Researcher: How does a nanobody grip a surface where acidic side chains surround a small hydrophobic patch? That is the problem at this largely helical site on Imm6, an immunity protein from Clostridium.

The target sequence, possibly a single domain, is: MIIKLDGICENGKAAVALIMSEITLNSIEQHNTEYKFCRDAIDMCWEWLEGGNVNKYEICSLIANDNKCLADITSNTEDDKLGNKYGTIMISVSYVAWQAYNKENNYHYPQYLEIIDDEYLVELIKDLIEIDKFITEEI

The starting nanobody is: QVQLVESGGGLVQAGGSLRLSCAASGFTVRRYHMYWYRQAPGKEREWVAAIYGVRGSTEYADSVKGRFTISRDNAKNTVYLQMNSLKPEDTAVYYCYVFNRDRYWGQGTQVTVSA

This is the structural model for those sequences.
Amino acid sequence: MIIKLDGICENGKAAVALIMSEITLNSIEQHNTEYKFCRDAIDMCWEWLEGGNVNKYEICSLIANDNKCLADITSNTEDDKLGNKYGTIMISVSYVAWQAYNKENNYHYPQYLEIIDDEYLVELIKDLIEIDKFITEEI
Amino acid sequence: QVQLVESGGGLVQAGGSLRLSCAASGFTVRRYHMYWYRQAPGKEREWVAAIYGVRGSTEYADSVKGRFTISRDNAKNTVYLQMNSLKPEDTAVYYCYVFNRDRYWGQGTQVTVSA
Repeated sequence: MIIKLDGICENGKAAVALIMSEITLNSIEQHNTEYKFCRDAIDMCWEWLEGGNVNKYEICSLIANDNKCLADITSNTEDDKLGNKYGTIMISVSYVAWQAYNKENNYHYPQYLEIIDDEYLVELIKDLIEIDKFITEEI
Repeated sequence: QVQLVESGGGLVQAGGSLRLSCAASGFTVRRYHMYWYRQAPGKEREWVAAIYGVRGSTEYADSVKGRFTISRDNAKNTVYLQMNSLKPEDTAVYYCYVFNRDRYWGQGTQVTVSA
């Protein structure tokens, strides 16, 4: 399947990334230790997109910092499936951070955003389509 | 299929040097962030170094700054960790890591630094 992003505005692309992160988070059981951090991270990204009081540096701190961040959560999680889900959320948040820089015409990205582009968004969509990576059977 | 194979570990005296290699297949190392981690017995795995995407910028844990150098050879699809001025505290299994749609870890290579 060919996925094209032509005709979607940049805010719309950021919203798509956040929707993918919501689908991914919905597949993670709420009692998991890192669920709340992921919920809060996604909520901060939505606040930024909606024009709220969240800046690009705050979004970046969700991805990489010295305390608690998605990069460490992704690499340190013992369960492979769960770690991969956290990694998908990390990519979604990274795409939003990248869009936040672009919206300000600031192209001096932190090094961990240097490889982010619209292909990352296409890859998030493909991951959803490749079944079971993001879907928990809820019943 | 994505695969990472580390090599170059061994036994070395304190103050010595080793170069680790991570041979990658199934993806192009230039297009992804590549990392070295290490895990000492009874300790949590810790980040050591990163080499970022297209421009190849690097970052290091404070404990190894000035002693370790991460690099890559895109033609060989290989990432390296040059470890100089080794200390007994550097004794660990060293792992190569990438996130490429999923997490991929190498099997690790043992580095032992004797006093």

Modeller: All structures and binding effects here are computed predictions, not laboratory results. Numbering is sequential along each chain, with no antibody scheme. The binder's Phe99, in CDR3, covers the target's Thr74, Gly87, Met90 and Ile91, while arginines from CDR2 and CDR3 reach the acids.

Researcher: What does R101N do in CDR3?

Modeller: It is strongly disfavored by the calculation. The binder's Arg101 lies against the target's Glu123 and forms a salt bridge with Asp127. Asparagine, shorter and neutral, probably cannot replace that pairing, and the variant has no reliable binding pose. The starting sequence remains the working design.

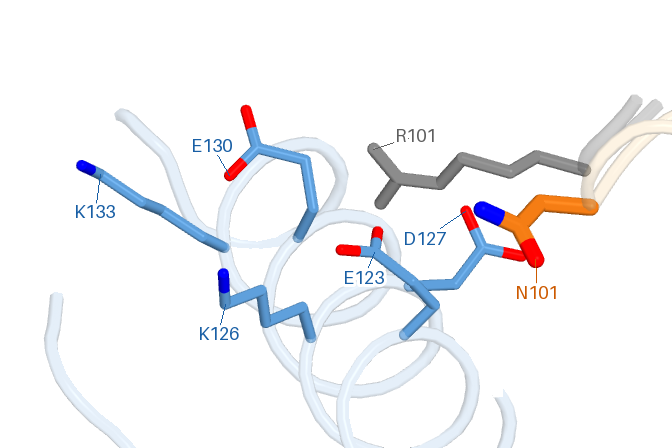
R101N near the target's Glu123 and Asp127, with the old side chain gray, the new one orange and target residues blue. Each close-up shows one of several predicted models, with close polar atoms joined by dashes; some don't hold up in repeat predictions, and the text doesn't count them.

Researcher: And Y32V, in CDR1?

Modeller: It scores above the start and becomes the working design. Both tyrosine and valine only graze the target's Ile115. Elsewhere, the binder's Val54 gains packing against Ile115, while its Arg101 stops packing against the target's Glu123. The benefit may therefore be indirect, through how the loops settle.

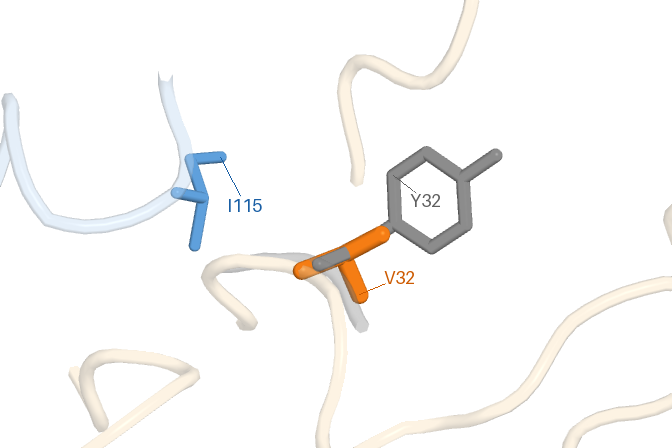
Y32V beside the target's Ile115.

Researcher: How about R55K, in CDR2?

Modeller: It is predicted to be harmless but no help, so Arg55 stays. Lysine still rests against the target's Glu114 but loses the salt bridge, and the binder's Val54 no longer packs against the target's Ile115. Neither contact seems essential.

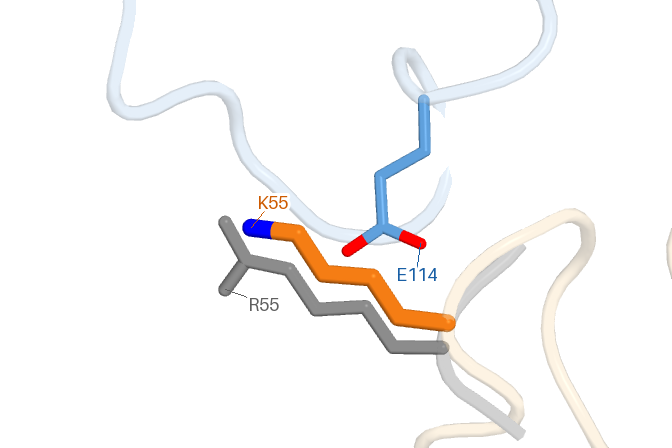
R55K beside the target's Glu114.

Researcher: What happens with R101S?

Modeller: It scores far below the working design, where Arg101 forms salt bridges with the target's Glu123 and Asp127. Serine offers neither the reach nor the charge, which plausibly explains why no dependable complex emerges.

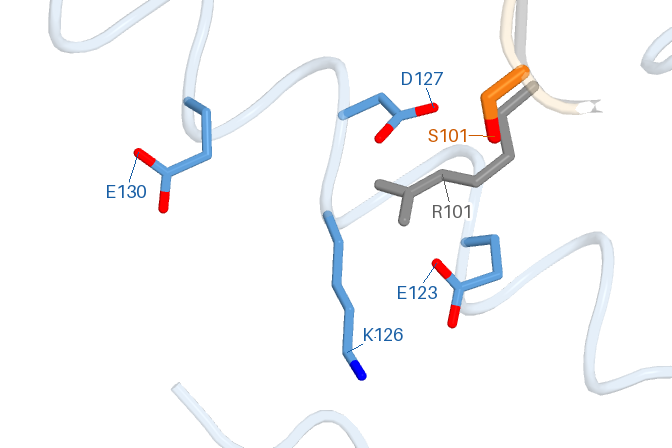
R101S with the target's Glu123, Lys126, Asp127 and Glu130.

Researcher: What about S57Y, in CDR2?

Modeller: It underperforms in silico and is dropped. The binder's Ser57 only brushes the target's Gln111. An aromatic ring may be too bulky there, but the variant's placement is too uncertain to tell.

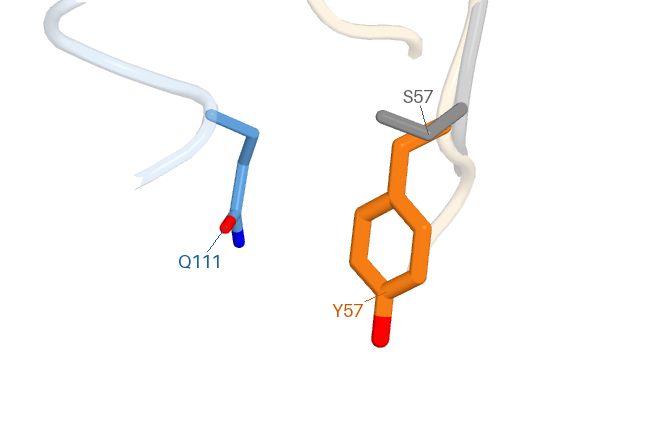
S57Y beside the target's Gln111.

Researcher: And S57P?

Modeller: It is predicted to be very harmful, with no trustworthy pose. Losing serine's faint contact hardly explains that. Proline restricts the backbone and removes its amide hydrogen, so it may distort CDR2.

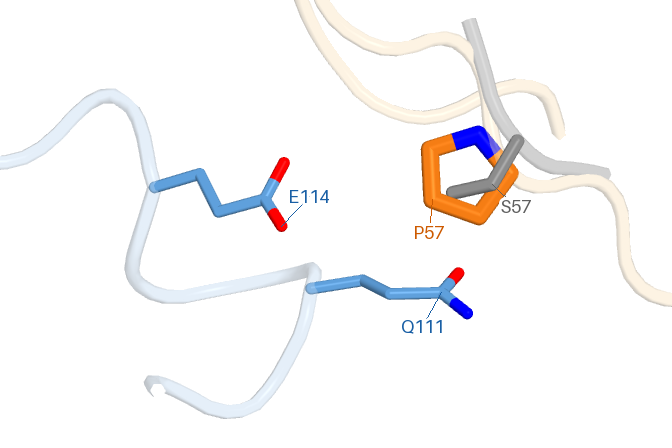
S57P overlaid on the working design's pose, near the target's Gln111 and Glu114.

Researcher: How does D102W fare in CDR3?

Modeller: The calculation heavily disfavors it. The binder's Asp102 sits against the target's Asn84 and hydrogen-bonds to it. With tryptophan the nanobody cannot be placed reliably, perhaps because the large, rigid ring fits this polar spot poorly.

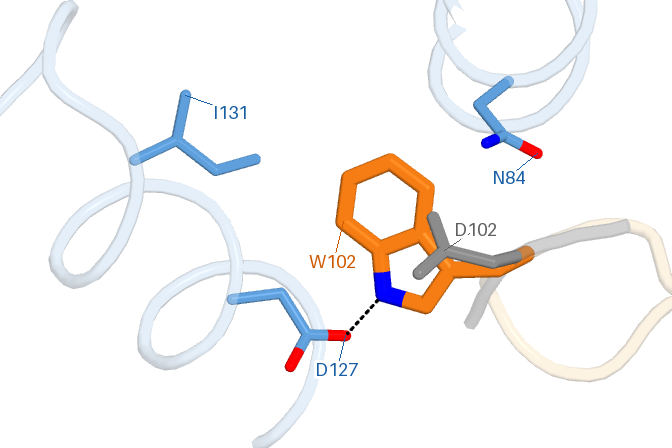
D102W with the target's Asn84, Asp127 and Ile131.

Researcher: What does S57R give?

Modeller: It scores far below the working design, again without a credible pose. Tyrosine, proline and arginine all do worse than serine, suggesting that the position beside the target's Gln111 suits a small residue that leaves the backbone unconstrained.

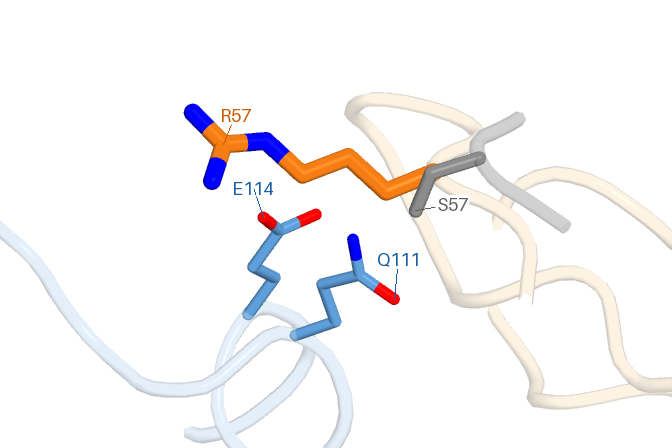
S57R near the target's Gln111 and Glu114.

Researcher: And R103Y, in CDR3?

Modeller: It underperforms severely in silico. The binder's Arg103 forms a salt bridge with the target's Asp80, hydrogen-bonds to the backbone of Thr74 and Thr77, and lies against Thr74, Gly83 and Asn84. Its own backbone also bonds to Asn84. Tyrosine probably cannot reproduce a network built around a charged group with several hydrogen-bond donors, and no clear binding mode emerges.

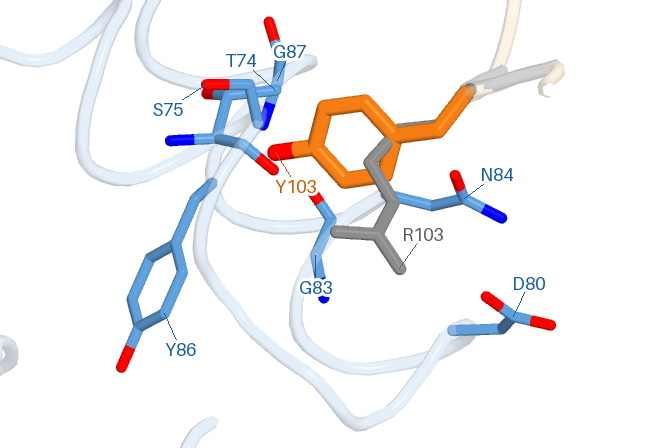
R103Y overlaid on the working design's pose, near the target's Thr74, Asp80, Gly83 and Asn84.

Researcher: What about H33Q, in CDR1?

Modeller: It is strongly disfavored by the calculation. The binder's His33 hydrogen-bonds to the backbone of the target's Tyr112 and packs against Tyr112 and Ile115. Glutamine can also donate hydrogen bonds, but its flexible chain may position the amide badly. The pose is too uncertain to confirm that.

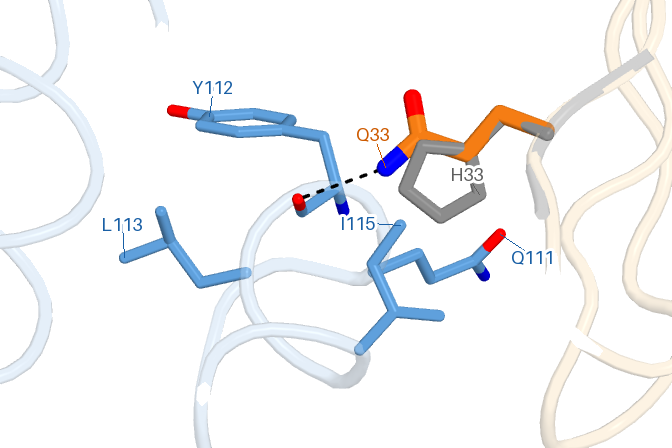
H33Q with the target's Gln111, Tyr112, Leu113 and Ile115.

Researcher: How does R101K compare?

Modeller: It scores below the working design, which still carries only Y32V. Lysine keeps the salt bridge to the target's Glu123 but loses the one to Asp127, and the binder's Val54 loses its packing against the target's Ile115. The penalty is milder than with asparagine or serine, suggesting that positive charge helps and arginine's longer, forked side chain adds more.

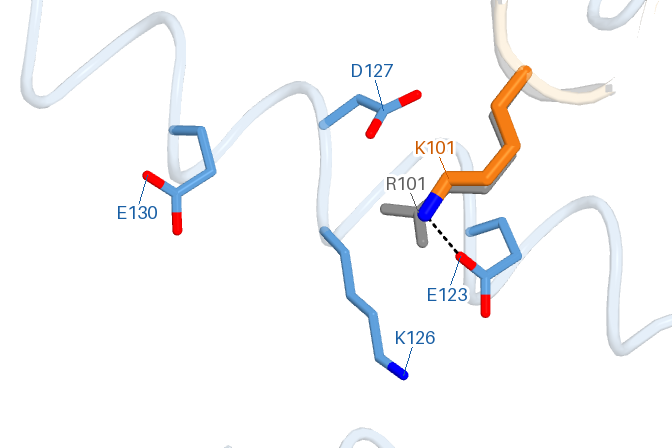
R101K near the target's Glu123 and Asp127.

Researcher: And H33N?

Modeller: It outperforms the working design in silico by a wide margin and is carried forward. Asn33 keeps the hydrogen bond to the target's Tyr112 backbone and the contact with Ile115, but gives up packing against Tyr112. The binder's Ser57 now packs against the target's Gln111. Asparagine is one methylene shorter than glutamine, so their opposite outcomes suggest that the exact reach of the polar group matters.

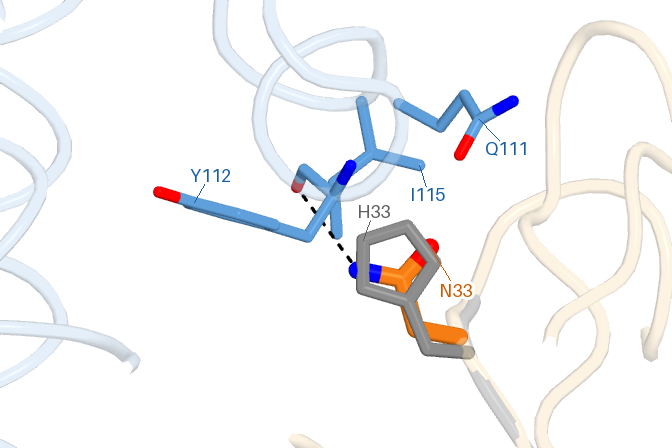
H33N with the target's Gln111, Tyr112 and Ile115.

Researcher: What does Y97A do, at the base of CDR3?

Modeller: It is predicted to be very harmful. The binder's Tyr97 rests against the target's Ser75, and with alanine there is no convincing pose. Removing the ring may leave a gap or deprive CDR3 of support.

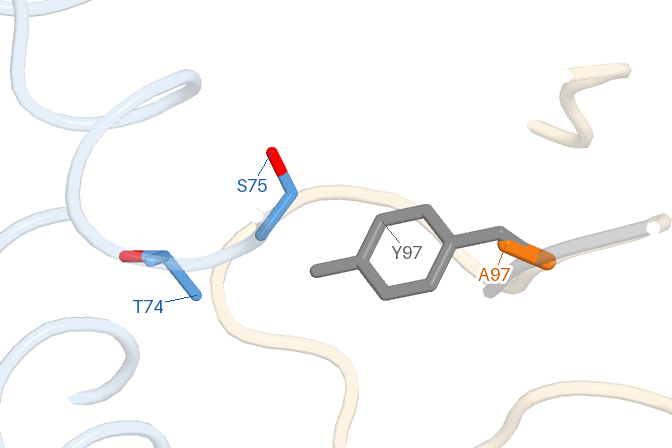
Y97A overlaid on the working design's pose, beside the target's Thr74 and Ser75.

Researcher: How does the trial of R103Q go?

Modeller: It scores far below the working design. Glutamine preserves the hydrogen bonds to the target's Thr74, Thr77 and Asn84, and the packing against Thr74 and Gly83. The salt bridge to Asp80 disappears, as does the packing of the binder's Arg101 against the target's Asp127. With so much retained, and neutral tyrosine also disfavored, charge looks like the important property here.

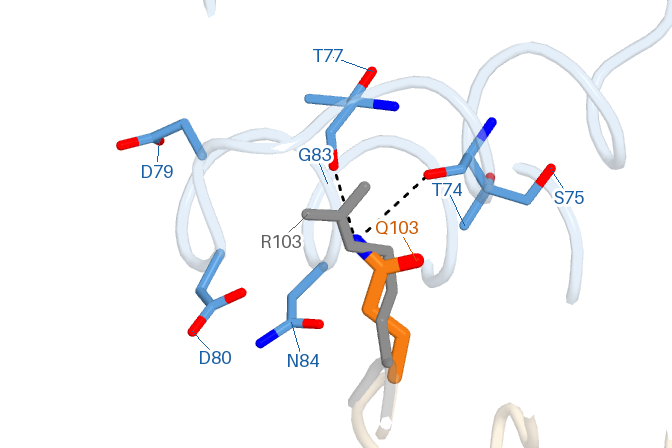
R103Q near the target's Thr74, Thr77, Asp80 and Asn84.

Researcher: And D102R?

Modeller: It is favored by the calculation and joins the working design. Arg102 still lies against the target's Asn84 but loses the hydrogen bond, and the binder's Arg101 stops packing against the target's Asp127, though their salt bridge is present. These contacts do not explain the gain. Swapping negative for positive charge may suit the acidic surface, even without a salt bridge from Arg102.

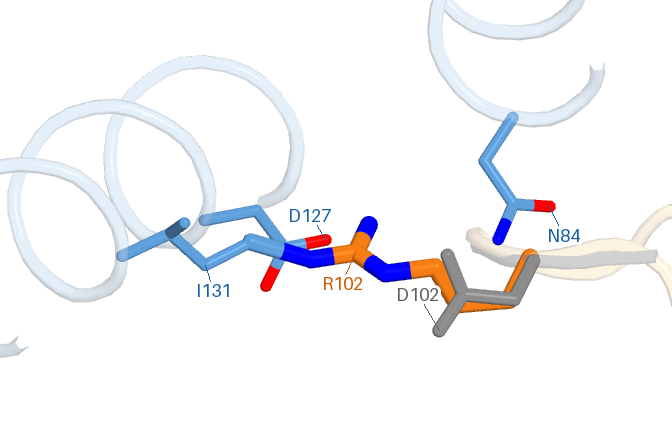
D102R with the target's Asn84, Asp127 and Ile131.

Researcher: Which design comes out best overall?

Modeller: Y32V+H33N+D102R, which scores far above the start and has a confidently predicted interface.

Its sequence is: QVQLVESGGGLVQAGGSLRLSCAASGFTVRRVNMYWYRQAPGKEREWVAAIYGVRGSTEYADSVKGRFTISRDNAKNTVYLQMNSLKPEDTAVYYCYVFNRRRYWGQGTQVTVSA

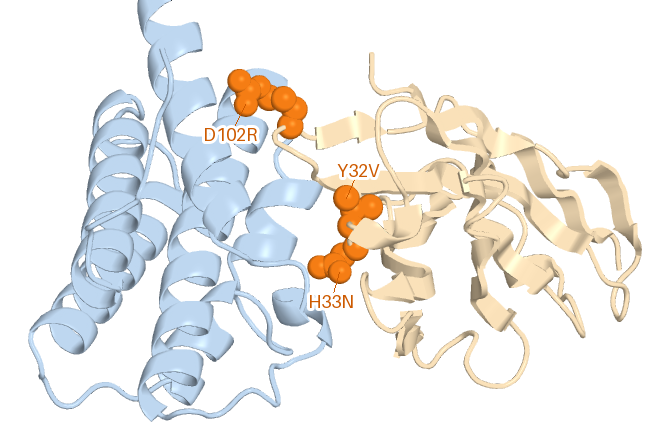
The final complex, with the target pale blue, the binder pale orange and the side chains changed by Y32V+H33N+D102R as orange spheres.

Researcher: So what does this target want from a binder?

Modeller: The predictions favor a positively charged CDR3, with Arg101 facing the target's Asp127, Arg102 against its Asn84, and Arg103 pairing with its Asp80. They also favor the ring of Tyr97 against the target's Ser75, a short amide at binder position 33 for the target's Tyr112 backbone, valine over tyrosine at 32, and a small serine at 57. Position 55 accepts arginine or lysine.

In the modelled interface, the binder's Phe99 covers the hydrophobic patch, its framework Tyr37 and Trp105 meet the target's Ser75, and its Arg31 backbone bonds to the target's Tyr120, though no mutation tests these.

On the binder, the predictions argue against neutral replacements at 101 and 103, even lysine at 101, tryptophan at 102, glutamine at 33, alanine at 97, and bulky residues or proline at 57.